Student: The target is an HPt domain-containing protein from Sulfitobacter.

Target sequence: MKRFTYELPGMSEIRTRFIDLLAERRERIASHTVAAWDAKNPADIKTNLAAAQATLHQIAGTAGSLGFGPLGDTARACEIRIIKHLEENDTTSLTCPGDLIVELDDFVAQCRTVSLPN

Starting nanobody, numbered sequentially: DVQLVESGGGLVQPGGSLRLSCAYSGSTIGIIVVDWYRQAPGKERELVAGIMRLVDADADSTNYADSVKGRFTISRDSAKNTVYLQMNSLKPEDTAVYYCNAAQRRGGKAYDYWGQGTQVTVSS

Tutor: All structures and binding effects here are model predictions, not experimental findings.

Student: What does the binder substitution K109→V do? That CDR3 lysine has no consistent contact with the target.

Tutor: It is predicted to be very harmful, leaving no reliable binding pose. The contacts don't explain why.

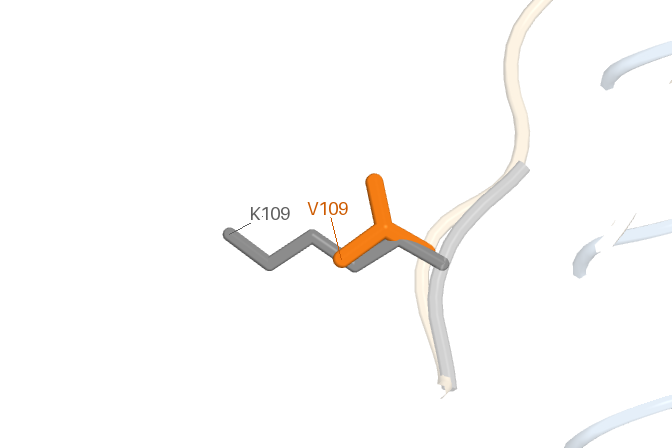
Binder K109→V, with no target residue close enough to draw; close-ups show old side chains in gray, new ones in orange and target residues in blue. Throughout, dashed lines are the polar contacts of just the one model drawn; the text counts only contacts that most of the models share.

Student: How about G50→F with D56→T in CDR2? G50 grazes target W37, and D56 forms a salt bridge with target R112.

Tutor: This design scores far below the start and has no dependable pose. Phenylalanine may crowd W37, and threonine gives up the charge pairing, but their effects can't be separated.

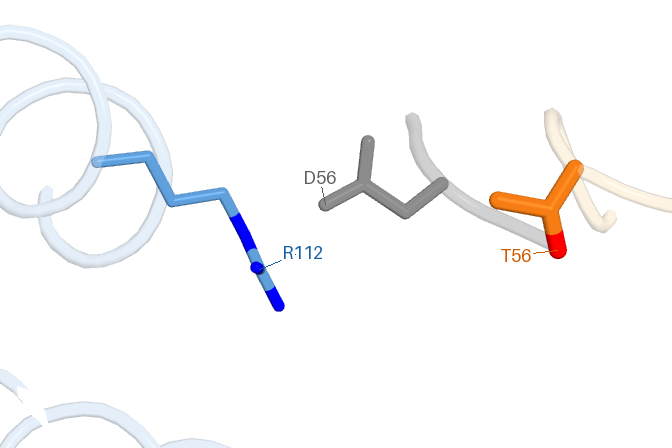
Binder D56→T beside target R112.

Student: And V55→L? The valine rests against target D105 and hydrogen-bonds to it through its backbone.

Tutor: Expect a much weaker binder, with no settled placement. Leucine has the same backbone groups, so its longer, differently branched side chain probably fits poorly where the loop approaches D105.

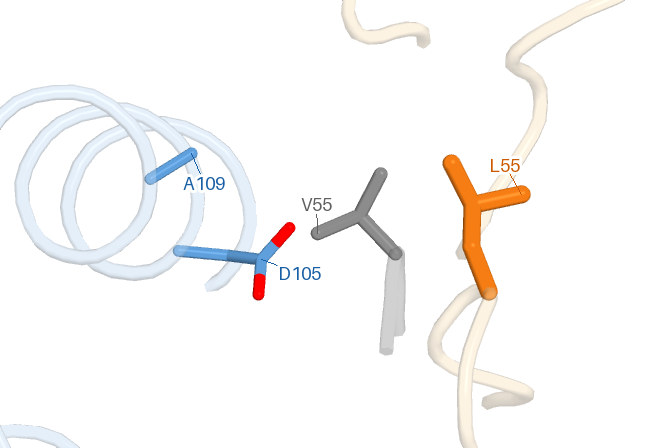
Binder V55→L near target D105 and A109.

Student: What about V33→R, D35→V and A103→L? V33 lies against target G98 and I101, D35 brushes target W37 and G98, and A103 sits on G98.

Tutor: Together they are predicted to be severely harmful, and no convincing complex forms. Target G98 has no side chain and lets the binder come close, so arginine or leucine may be too big there.

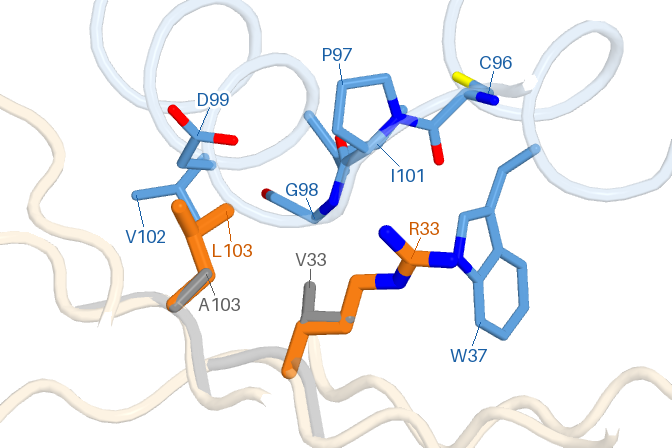
Binder V33→R and A103→L around target W37, G98, I101 and V102.

Student: Suppose V33→W, over that same patch, comes with M52→Y, whose methionine leans on target W37.

Tutor: The pair scores far below the start, without a trustworthy pose. Two large rings may overfill the space around G98 and W37, though either could be responsible.

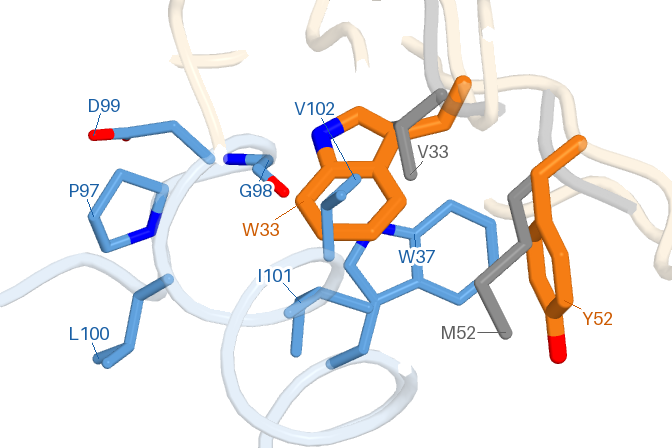
Binder V33→W and M52→Y near target W37, G98 and I101.

Student: What happens with I32→L in CDR1, where isoleucine touches target V102?

Tutor: It is predicted to be harmless, scoring about level with the start, which remains the running best. Leucine keeps the V102 contact, suggesting that either greasy side chain serves. Elsewhere, changes may offset each other: binder D35 gains a hydrogen bond to the backbone of target G98, while binder V55 loses its bond to D105.

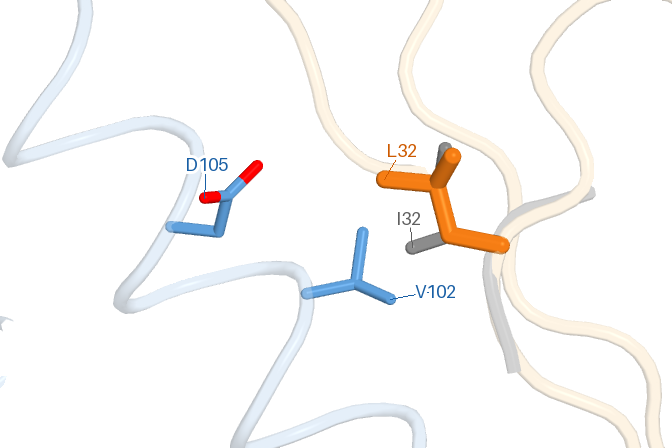
Binder I32→L beside target V102 and D105.

Student: How do V33→M, G50→S and A110→S fare? V33 meets target G98 and I101, G50 skims W37, and A110 nestles against target D99, V102 and E103.

Tutor: The expected result is a far weaker binder with an uncertain placement. Each substitution enlarges a residue close to the target, so crowding is plausible, but no single one can be blamed.

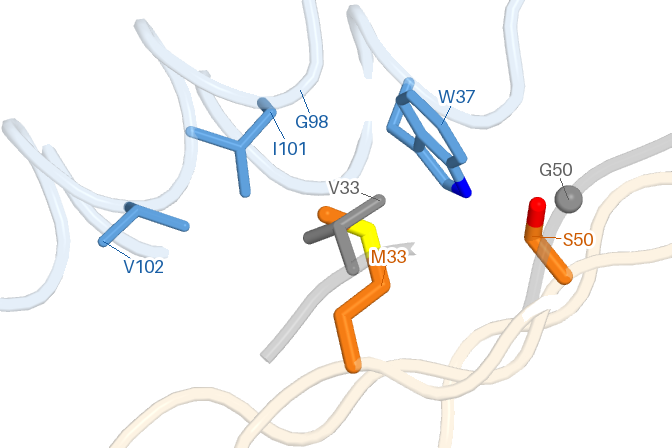
Binder V33→M and G50→S near target W37, G98, I101 and V102.

Student: And L54→F with R105→N? L54 touches target D105. Binder R105 lies against target V102 and forms salt bridges with D105 and D106.

Tutor: This design scores above the start and becomes the running best. F54 spreads across target A30, T33, V34, I101, L104, D105 and V108, a largely nonpolar helical surface that suits a ring. Binder N105 keeps V102 and hydrogen-bonds to D106, and binder D56 gains a salt bridge to target R26. Broader packing may outweigh the lost charge pairs, but neither substitution appears alone.

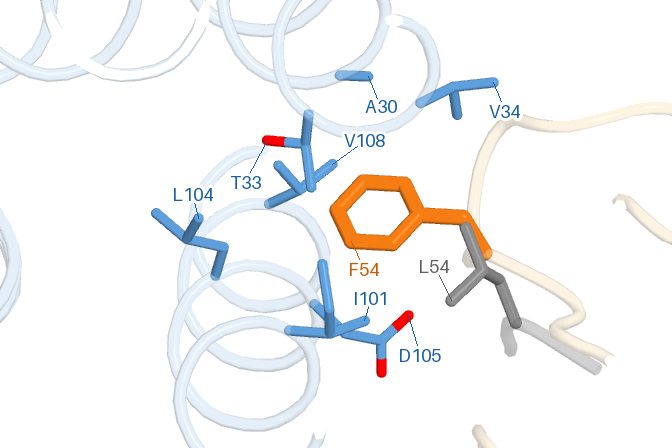
Binder L54→F among target A30, T33, V34, I101, L104, D105 and V108.

Student: From there, what does R53→Y do? Binder R53 makes no lasting target contact.

Tutor: It is predicted to be highly harmful, with no reliable pose. Contacts offer no explanation, though the arginine might support the shape of CDR2.

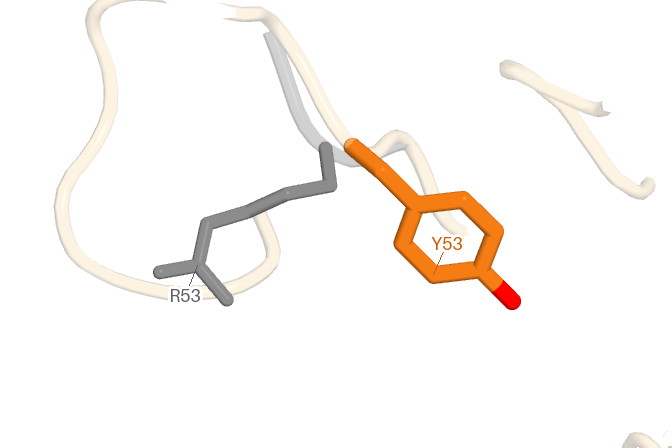
Binder R53→Y, with no target residue close enough to draw.

Student: What about F54→L with V55→L? F54 covers that nonpolar surface, and V55 now touches target V108 and R112 as well as D105.

Tutor: They score far below the running best, and the pose becomes doubtful. V55→L was already very harmful alone, so this says little about leucine at 54.

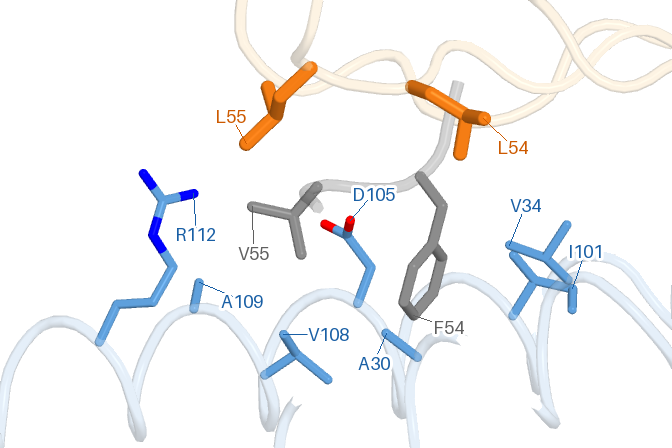
Binder F54→L and V55→L near target A30, V34, D105 and R112.

Student: And if F54 stays while V55→L joins G107→K? V55 has those same partners, and the CDR3 glycine has no regular target contact.

Tutor: Again a much weaker binder is expected, lacking a credible pose. That fits a need for valine at 55, although the lysine could contribute.

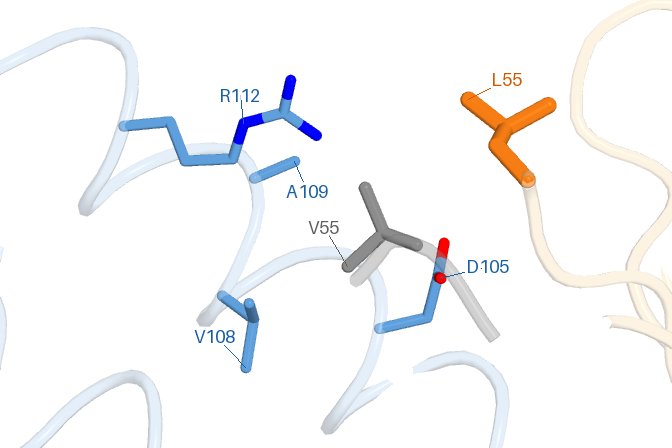
Binder V55→L beside target D105, V108, A109 and R112.

Student: What comes of A103→V? In the running best, this alanine only grazes target G98 and V102.

Tutor: It is predicted to be helpful and is carried forward. Valine touches the same residues just as lightly, but new contacts appear elsewhere: binder V55 with target A109, D56 packing against R112, and S61 with W37. The extra bulk may subtly reseat the binder.

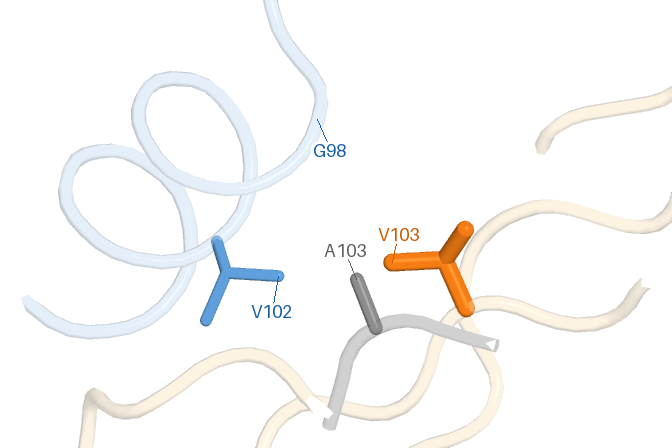
Binder A103→V near target G98 and V102.

Student: How about M52→W, F54→Y and V103→T? M52 touches target V34 and W37, F54 occupies its nonpolar patch, and V103 skims G98 and V102.

Tutor: The combination scores far below the running best, with no dependable complex. Tryptophan may be too bulky, and the added hydroxyls may lack partners, but the causes remain entangled.

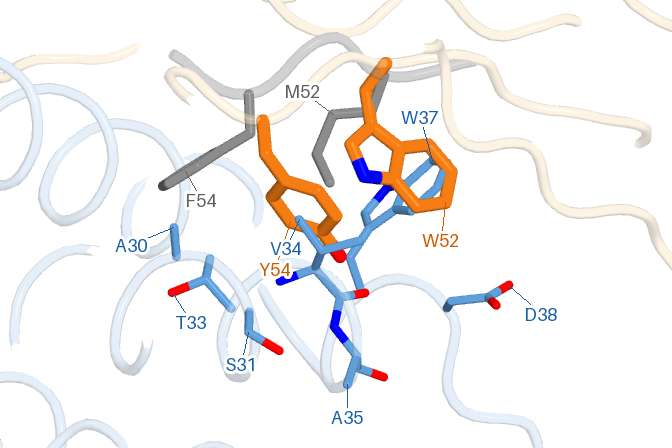
Binder F54→Y and M52→W near target A30, T33, V34 and W37.

Student: What does D56→Y do alone? The aspartate pairs with target R26 and R112 and touches V108.

Tutor: It is predicted to be harmful, so the running best stands. Tyrosine lies against target A109 and R112, but in this setting that apparently doesn't repay the lost salt bridges.

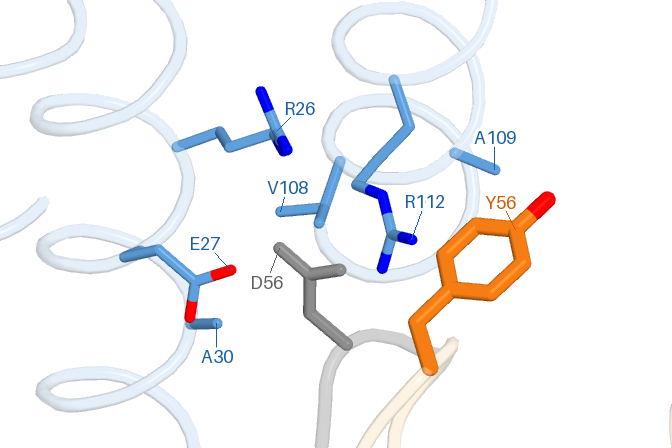
Binder D56→Y near target R26, V108, A109 and R112.

Student: And D56→Y together with M52→L and F54→L? D56 has those salt bridges, M52 rests on V34 and W37, and F54 spans the patch from A30 to V108.

Tutor: This design is expected to be a stronger binder and becomes the running best. L52 keeps target V34 and W37, L54 covers a smaller area at A30, V34 and D105, and Y56 meets A109 and R112. The contacts don't explain the gain. Since Y56 alone was unfavorable, the leucines may let the loop sit in a way that accommodates it.

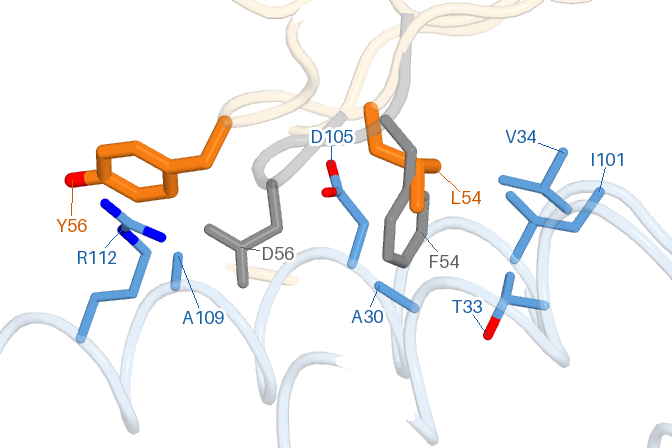
Binder F54→L and D56→Y near target A30, V34, D105, A109 and R112.

Student: What about G107→K on that design? The glycine now brushes target D106.

Tutor: It scores far below the running best and yields no reliable pose. Despite the nearby negative charge, lysine seems unsuitable, perhaps because the loop needs glycine's backbone flexibility.

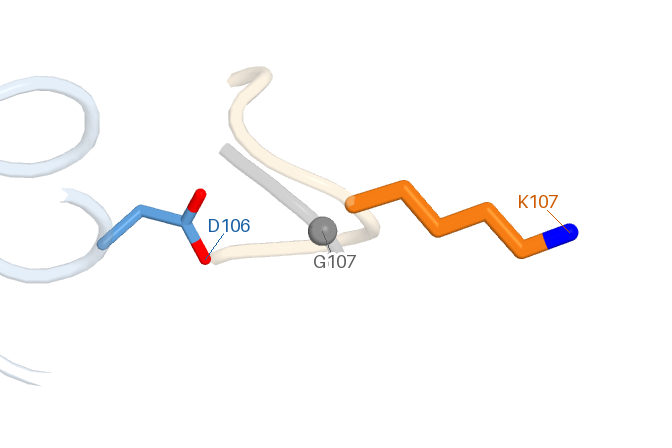
Binder G107→K near target D106.

Student: Which design is best overall?

Tutor: The one carrying M52→L, D56→Y, A103→V and R105→N, with position 54 back at leucine. It scores far above the start, and its interface is predicted with confidence.

Its sequence: DVQLVESGGGLVQPGGSLRLSCAYSGSTIGIIVVDWYRQAPGKERELVAGILRLVYADADSTNYADSVKGRFTISRDSAKNTVYLQMNSLKPEDTAVYYCNAVQNRGGKAYDYWGQGTQVTVSS

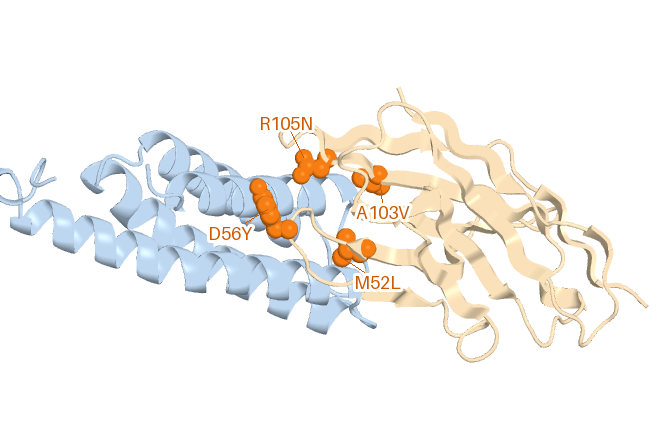
The final complex, with the target pale blue, the binder pale orange and side chains that differ from the start as orange spheres.

Student: So what does this target want from a binder?

Tutor: The predictions favor moderately sized nonpolar side chains against its helices. Binder L52 and L54 cover target A30, V34 and W37, with framework N63 also on W37. Phenylalanine suits 54 too, in the company of M52 and D56. Isoleucine or leucine at 32 and alanine at 110 meet target V102, and valine is preferred to alanine at 103.

The target's acidic residues take hydrogen bonds: D105 from binder N105 and the V55 backbone, and D106 from the binder G108 backbone. Target R112 accepts aspartate at 56, or tyrosine when 52 and 54 are leucines.

The predictions argue against leucine at 55, tyrosine at 53, lysine at 107 and valine at 109, even though the last three positions show little or no contact. They also disfavor larger residues at 33 and 50 and aromatic rings at 52, though that evidence comes only from combined substitutions.